# Minibinder edits against an Ophiocordyceps rhodanese domain

The target is a rhodanese domain-containing protein from Ophiocordyceps australis.

Target sequence: MSAVAHSKPGTPAWKSMPEPQASCHRLEAADVVQLLESHASLGPHSSHRSFLIVDVRGVEWGGGAVATSINLPAHTLYQTRGAVYQLCKQAGVSTIIFYCDGSSGQSQTCAGWMQDYMDALGDGSITAAVLKGGIRSWQRTYGRRMMDCYDGKFWAERSS

Starting binder: MSERELIDIWLEEADRNIDRYDKVFPGAPISDPFVRFYIEIKIAWLKFLLERVDSGEFPEDKEEIKKEIEELLERYEKKLR

The two are predicted to dock like this:
């Protein structure tokens, strides 16, 4: 799935991003839940956290987000990879987990871009990965318990 | 989609989501590394866009687009002070 390589009419060249080369691991949702539960057992204000979960949905996200995730829309990621890397290094993050609606393309592309960046630096201390199934599978399986800003009405309307 | 429409979408996202960190990290202070991470990445993106506008890549509406980006940057940077 090429994010770019050939631009649509009206898209400037600098907005056309290369296709990533890295093939990032797809983490099962249960493994990500284990990460969240293990971190929670250390206390609510532990400053040491080995993972970061990134929601790459671009337009207004709805229905809530995976617990503790931050939103970095896919269109902002390629040009900011250096800042993402530096902040992850400073925070002690070793795994960056990307997701989108179904994690079938957009999050794989973002994870690949991030991994390519770190590979080009020769830094193997951080790995990019994808949350298999995205937010749709996550909310269906875990619902409110494992989400921030959960909105049940949003999901009820989308399932009808 | 035109270049102007694309920029409008990106600036609208930045405008609508300047305070999203409060929803994602409720109760976390501004000194929290992940809160600062969120804000700093958005600033980096807006600065990149401003450089593209200053380089002349958007000659139509340049002054208007630049003003919008600068206003957003000021709002985001104020969060860090």
């Amino acid at each position: 799935m090429s994010a770019v390589a050939h631009s649509k009419p009206g898209t400037p060249a600098w907005k056309s991003m290369p296709e990533p080369q890295a093939s990032c691991h797809r983490l099962e949702a249960a493994d990500v839940v284990q990460l969240l539960e293990s971190h929670a057992s250390l206390g609510p204000h532990s400053s040491h956290r080995s993972f970061l979960i990134v929601d790459v949905r671009g337009v207004e996200w709805g229905g809530g987000a995976v617990a503790t995730s931050i939103n970095l829309p896919a269109h902002t990621l390629y040009q900011t990879r250096g800042a993402v890397y530096q902040l992850c290094k400073q925070a002690g993050v070793s795994t960056i987990i990307f997701y989108c609606d179904g994690s079938s393309g957009q999050s794989q592309t973002c994870a690949g871009w991030m991994q390519d960046y770190m590979d080009a630096l020769g830094d193997g201390s951080i790995t990019a990965a994808v949350l298999k199934g995205g937010i749709r599978s996550w909310q269906r399986t875990y619902g409110r318990r494992m989400m921030d800003c959960y909105d049940g009405k949003f999901w009820a309307e989308r399932s009808s | 989609m035109s270049e102007r429409e694309l920029i409008d979408i990106w600036l609208e996202e930045a405008d609508r989501n300047i305070d999203r960190y409060d929803k994602v990290f409720p109760g976390a202070p501004i000194s929290d590394p992940f809160v600062r991470f969120y804000i700093e990445i958005k600033i980096a993106w807006l600065k990149f866009l401003l450089e593209r506008v200053d380089s002349g890549e958007f000659p139509e509406d340049k002054e208007e687009i630049k003003k919008e980006i600068e206003e957003l940057l000021e709002r985001y940077e104020k969060k860090l002070r």

All structures and binding effects here are computed rather than measured, and may be mistaken.

## Helix 1 and its neighbours

Q: Is the L6A/A14S variant predicted to bind worse than the starting binder?

A: No, they are comparable. Neither helix 1 position makes steady contact with the target before or after, which probably explains the tolerance. The starting binder remains the parent sequence, the best so far, on which each round builds.

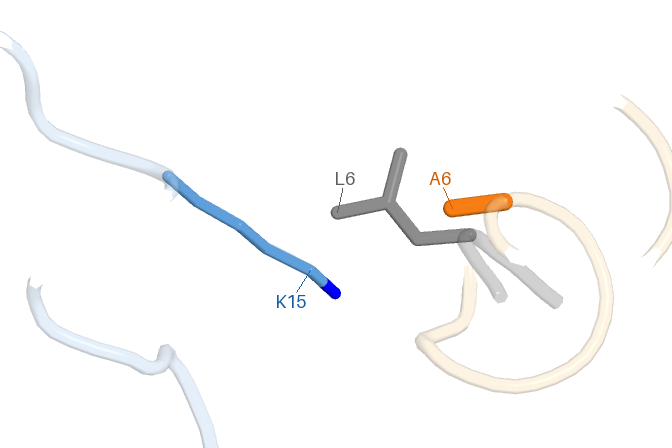
L6A near target K15, with the old side chain gray, the new one orange and target residues blue. In every panel, a dashed line is a polar contact in that particular model; a bond that most other predictions lack is treated as absent in the text.

Q: Would R20H/E57D disrupt binding?

A: No, it is predicted to enhance binding, and both edits enter the parent sequence. Binder H20 rests on target W61, as the arginine did. The shorter loop residue D57 lies against target W14, which E57 only grazed. The pose shifts, and binder E13 gains a hydrogen bond to target H75. Neither edit can be credited alone.

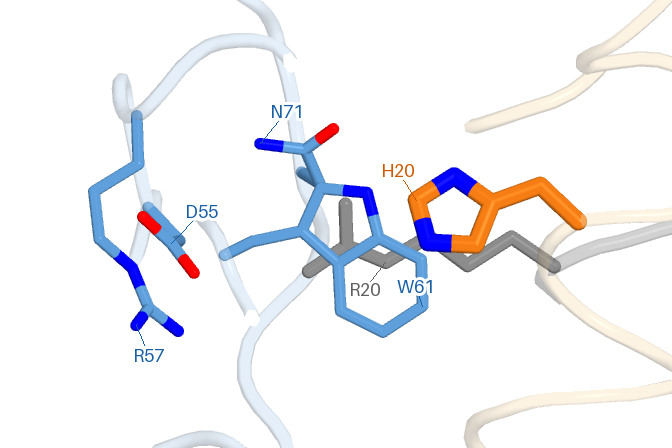
R20H beside target D55, R57, W61 and N71.

Q: Can E3L/H20F be regarded as beneficial?

A: No, it is modelled as highly detrimental. Binder position 3 still meets target W14, and position 20 still meets target W61, so the contacts do not explain the loss. Both edits replace a polar side chain with a hydrophobic one, which these sites may not suit.

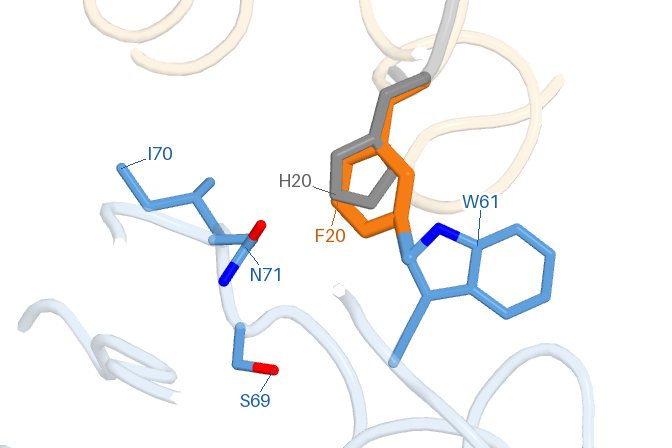
H20F with target W61, S69, I70 and N71, the old binder laid onto the new pose.

## The face of helix 2

Q: Does F34R/F37N/R52K improve or worsen binding?

A: It greatly worsens predicted binding, leaving no reliable placement for the binder. In the parent sequence, F34 lies against target R49 and L52, F37 against target L87 and A91, and R52 against target W14. Putting charged and polar groups on a largely nonpolar patch is the likeliest problem, though the edits are not separated.

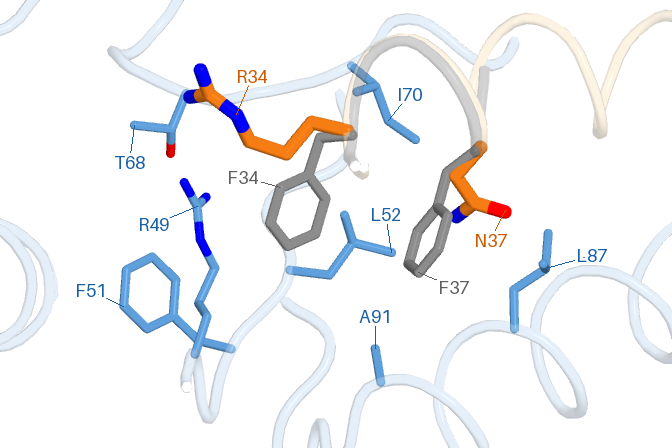
F37N and F34R near target R49, L52, L87 and A91, the variant laid onto the earlier design's pose.

Q: Is binding preserved, improved or reduced following E40Y/I41L/F48L?

A: It is sharply reduced in the model. Binder Y40 gives up the glutamate's contact with target L87. L41 still sits among target L72, V84 and L87, but L48 only brushes target Q79 and T80, whereas the phenylalanine pressed against W14 and Q79. Leucine may be too small to replace that ring.

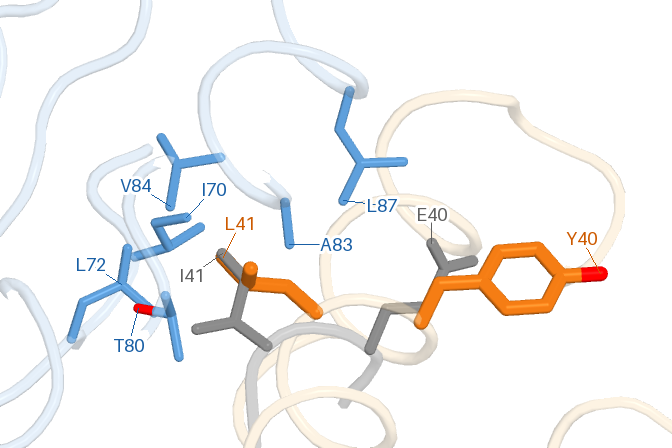
I41L and E40Y with target L72, A83, V84 and L87.

Q: Is the E40S/R52F variant a worse binder than the parent sequence?

A: Yes, it is predicted to be worse. Binder position 40 loses target L87, position 52 loses target W14, and the pose shifts. Glutamate and arginine can pack through their carbon stems as well as carry charge, and the replacements may lack the right reach or shape.

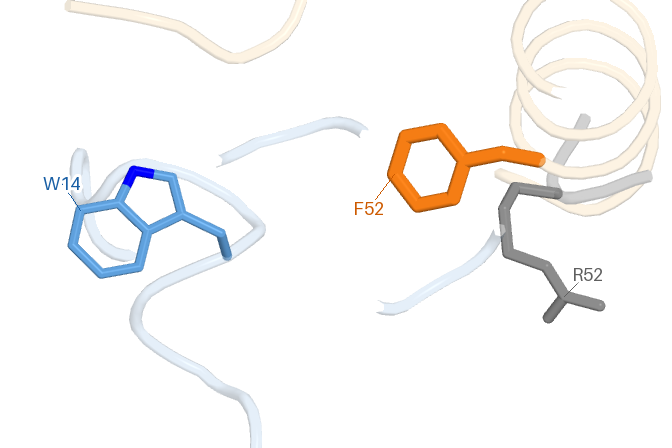
R52F beside target W14.

## Around the loop between helices 1 and 2

Q: Would N17S/V24T disrupt binding?

A: No, the model has it enhancing binding, and both edits are carried forward. Binder position 17 has no steady target contact either way. At the end of helix 1, V24 lay on target W61, while the more polar T24 just touches target S69. Binder I41 regains contact with target A83, but these small differences do not clearly explain the gain.

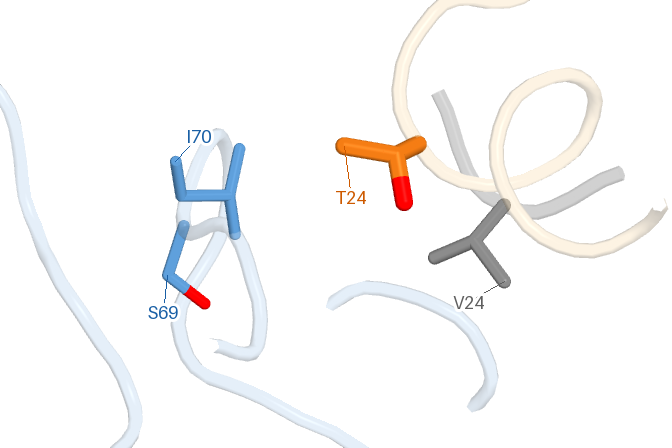
V24T near target S69 and I70, the old binder laid onto the new pose.

Q: Can P26K/F34R/R52W be regarded as beneficial?

A: No, it is predicted to be very detrimental. The binder adopts a different pose, with R34 on target T68, away from the R49, L52 and V93 site that held the phenylalanine. Binder W52 loses target W14, and loop position 26 has no steady contact before or after. A positive charge plausibly fits poorly beside the target's arginine and nonpolar residues.

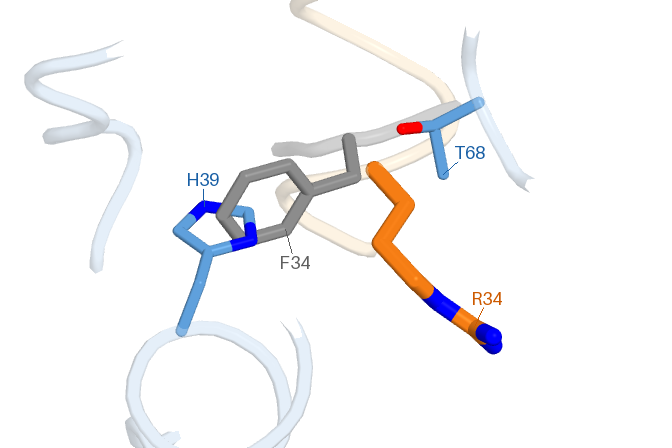
F34R with target H39 and T68, the old binder laid onto the new pose.

Q: Does T24N/W45A improve or worsen binding?

A: It worsens computed binding considerably. Binder W45, in helix 2, spreads across target H75, T76, Q79 and T80, while alanine scarcely reaches T80. Position 24 swaps a glancing touch on target S69 for one on C149, and the pose shifts. Losing the broad indole surface is the more likely cause.

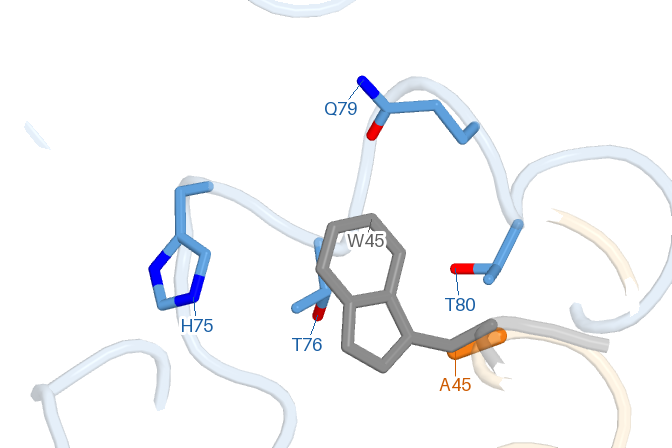
W45A with target H75, T76, Q79 and T80.

## Target W14 and the edges of the site

Q: Is binding preserved, improved or reduced following L6I/F34V/D57K?

A: Predicted binding is greatly reduced, and no dependable pose emerges. In the parent sequence, L6 and D57 both touch target W14, with D57 also hydrogen bonding to it. Lysine reverses that residue's charge and cannot accept a hydrogen bond through its side chain. Valine stays hydrophobic but may underfill binder F34's site among target R49, L52 and V93.

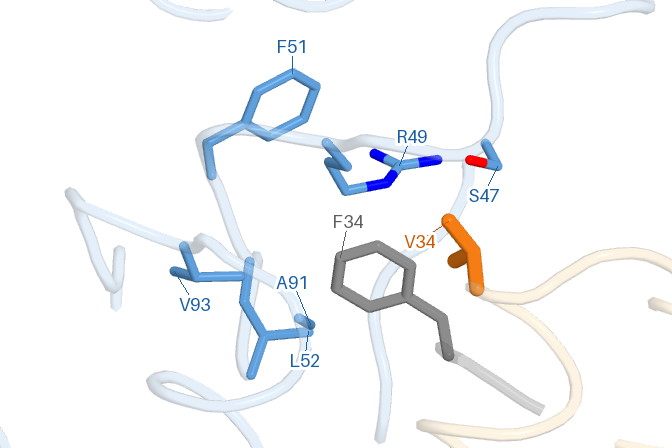
F34V with target R49, F51, L52, A91 and V93.

Q: Is the E3G/P33R/D57M variant worse at binding than the parent sequence?

A: Yes, far worse in the prediction, again without a trustworthy pose. The edits remove binder E3, which touches target W14 and forms a salt bridge with K15, and D57, which hydrogen bonds to W14. They also replace P33, which starts helix 2 against target S47. Any of these losses could contribute.

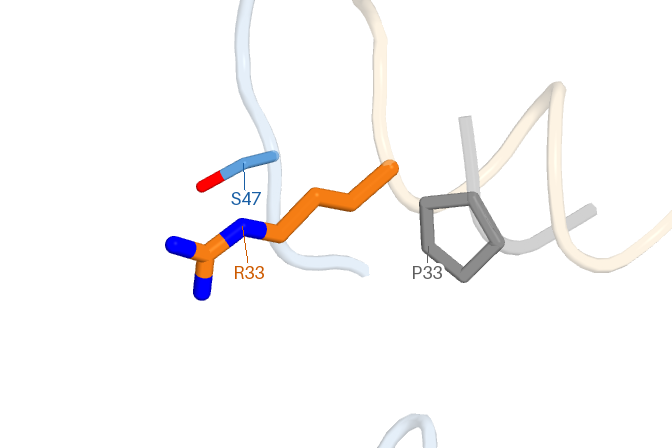
P33R beside target S47.

Q: Would F25M/R52K/D57S disrupt binding?

A: Yes, severe disruption is predicted. Binder loop position 25 loses target I70, positions 52 and 57 both lose target W14, and the pose shifts. Lysine keeps arginine's charge but lacks its flat guanidinium group, which can stack on an indole. Shape may therefore matter here, although R52K is never tested alone.

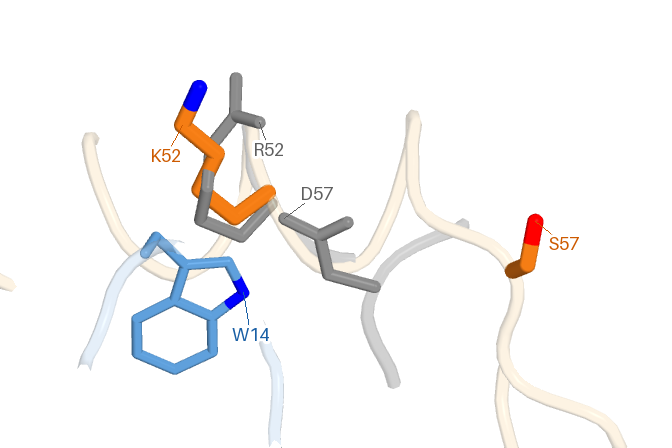
D57S and R52K near target W14, the old binder laid onto the new pose.

## The target stretch from T68 to N71

Q: Can T24V/Y38F/S55R be regarded as beneficial?

A: Yes, it is predicted to be beneficial, and all three edits join the parent sequence. Restored binder V24 settles on target T68, and R55 has no steady target contact. F38 keeps the tyrosine's contact with target I70, so the hydroxyl appears dispensable against this nonpolar partner.

The pose also shifts. Binder W10 leaves target W14 and gains P73 and T76, binder I9 meets target W61, and binder E3 loses its salt bridge to target K15. The gain belongs to the combination.

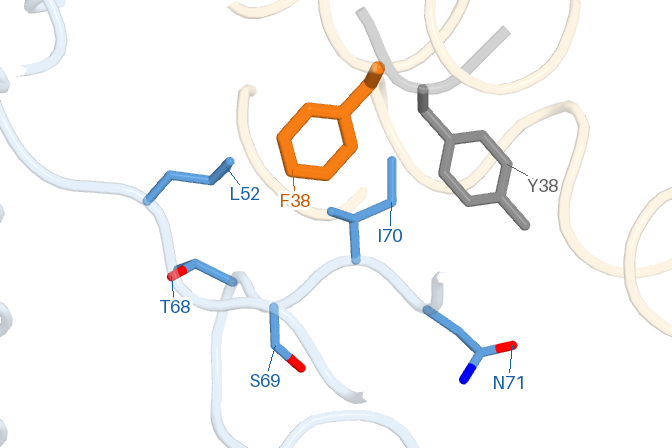
Y38F with target L52, T68, S69, I70 and N71.

Q: Does F37W/F38H improve or worsen binding?

A: It markedly worsens modelled binding and produces a different pose. Binder F37 nestled among target L52, L87 and C88, but W37 finds no steady partner. H38 leaves target I70 and hydrogen bonds to D148. Tryptophan may be too bulky for the first site, and histidine too polar for the second.

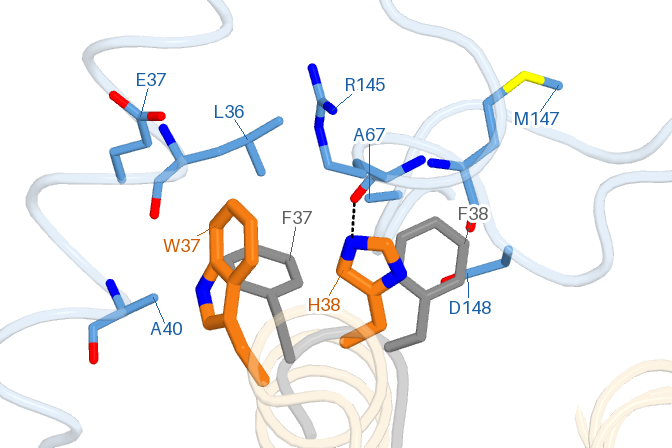
F37W and F38H near target L36, E37, M147 and D148, the old binder laid onto the new pose.

## Helix 1 beside target W61 and H75

Q: Is binding preserved, improved or reduced following L6E/F25Y/F48W?

A: It is predicted to fall steeply. Binder position 6 trades packing on target H75 for a salt bridge with K15, and position 25 makes only faint contacts either way. W48 keeps target Q79 but exchanges T76 and T80 for W14. As the pose shifts, binder I9 loses target W61 and binder W10 loses target P73 and T76. The new salt bridge apparently cannot compensate.

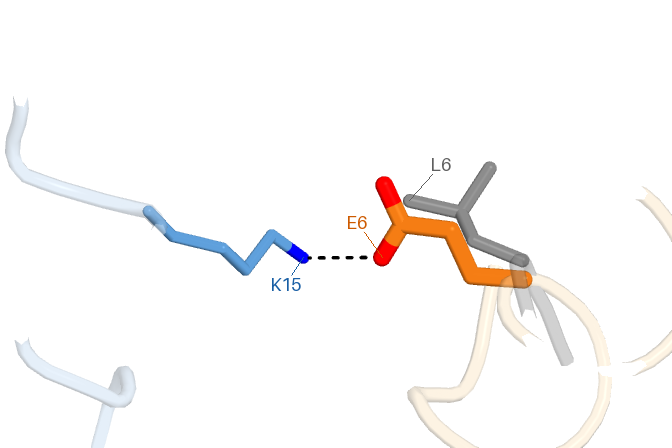
L6E beside target K15, the old binder laid onto the new pose.

Q: Is the E13F/A44Q/L49A variant a worse binder than the parent sequence?

A: Yes, much worse by prediction. Binder F13 keeps target W61 and adds N71, while helix 2 positions 44 and 49 lose light touches on target A83 and T76. Binder H20 and K42 lose their hydrogen bonds to the target backbone at S69 and N71. The added bulk may disturb this polar pairing.

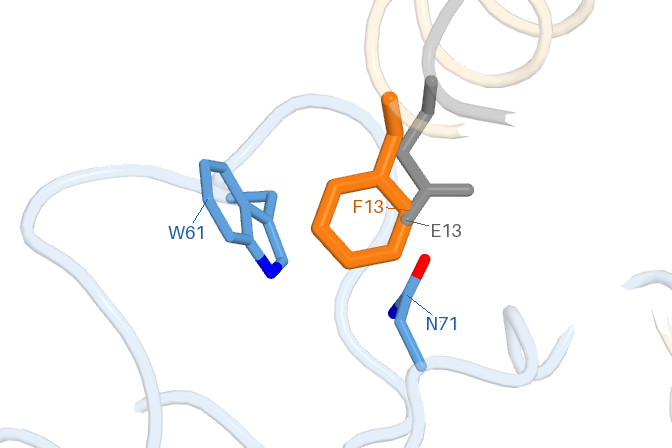
E13F with target W61 and N71.

Q: Would E3L/L6E disrupt binding?

A: Yes, heavy disruption is predicted. Binder position 3 loses a faint contact with target A13, and E6 leaves target H75 to skim T11, P12 and A13. The pose shifts, again costing binder I9 its contact with target W61 and binder W10 its contacts with target P73 and T76. Alanine was tolerated when position 6 made no steady contact, but leucine may now help seat helix 1.

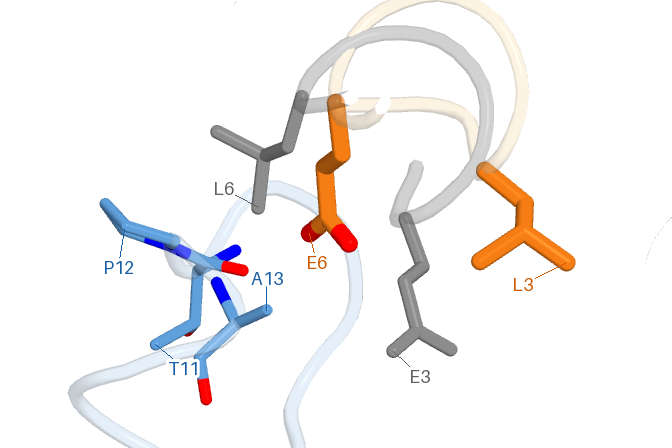
L6E and E3L near target T11, P12 and A13, the old binder laid onto the new pose.

## The interface as a whole

The best design comes from the T24V/Y38F/S55R round and differs from the start by N17S/R20H/Y38F/S55R/E57D. It is predicted to bind far better than the start, with a confidently modelled interface.

Final binder: MSERELIDIWLEEADRSIDHYDKVFPGAPISDPFVRFFIEIKIAWLKFLLERVDRGDFPEDKEEIKKEIEELLERYEKKLR

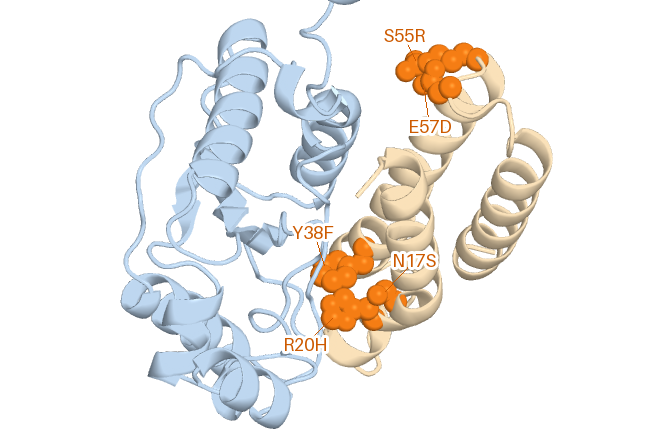
The final complex, with the target pale blue, the binder pale orange and side chains that differ from the start as orange spheres.

Since every round combines edits, preferences at single positions are inferences. The predictions favor a hydrophobic face on binder helix 2: F34 against target R49, A91 and V93, F37 against L52, L87 and C88, F38 against I70, and I41 among L72, A83, V84 and L87. Binder W45 and F48 extend that face over target T76, Q79 and T80.

On helix 1, they favor nonpolar L6 on target H75, I9 on target W61, and V24 on target T68. Binder W10 spans target W61, P73, H75 and T76 and hydrogen bonds to the G58 backbone. Polar side chains matter too, with binder H20 and K42 bonding to the target backbone at S69 and N71, and binder E13 and E40 resting on target W61 and L87.

Binder R52 and D57 seem worth keeping, although their contacts with target W14 do not persist in the final pose. The predictions argue against shrinking or charging the aromatic anchors, enlarging F37 or F48, placing glutamate at binder position 6, or swapping polar residues at binder positions 3, 13 and 20 for hydrophobic ones.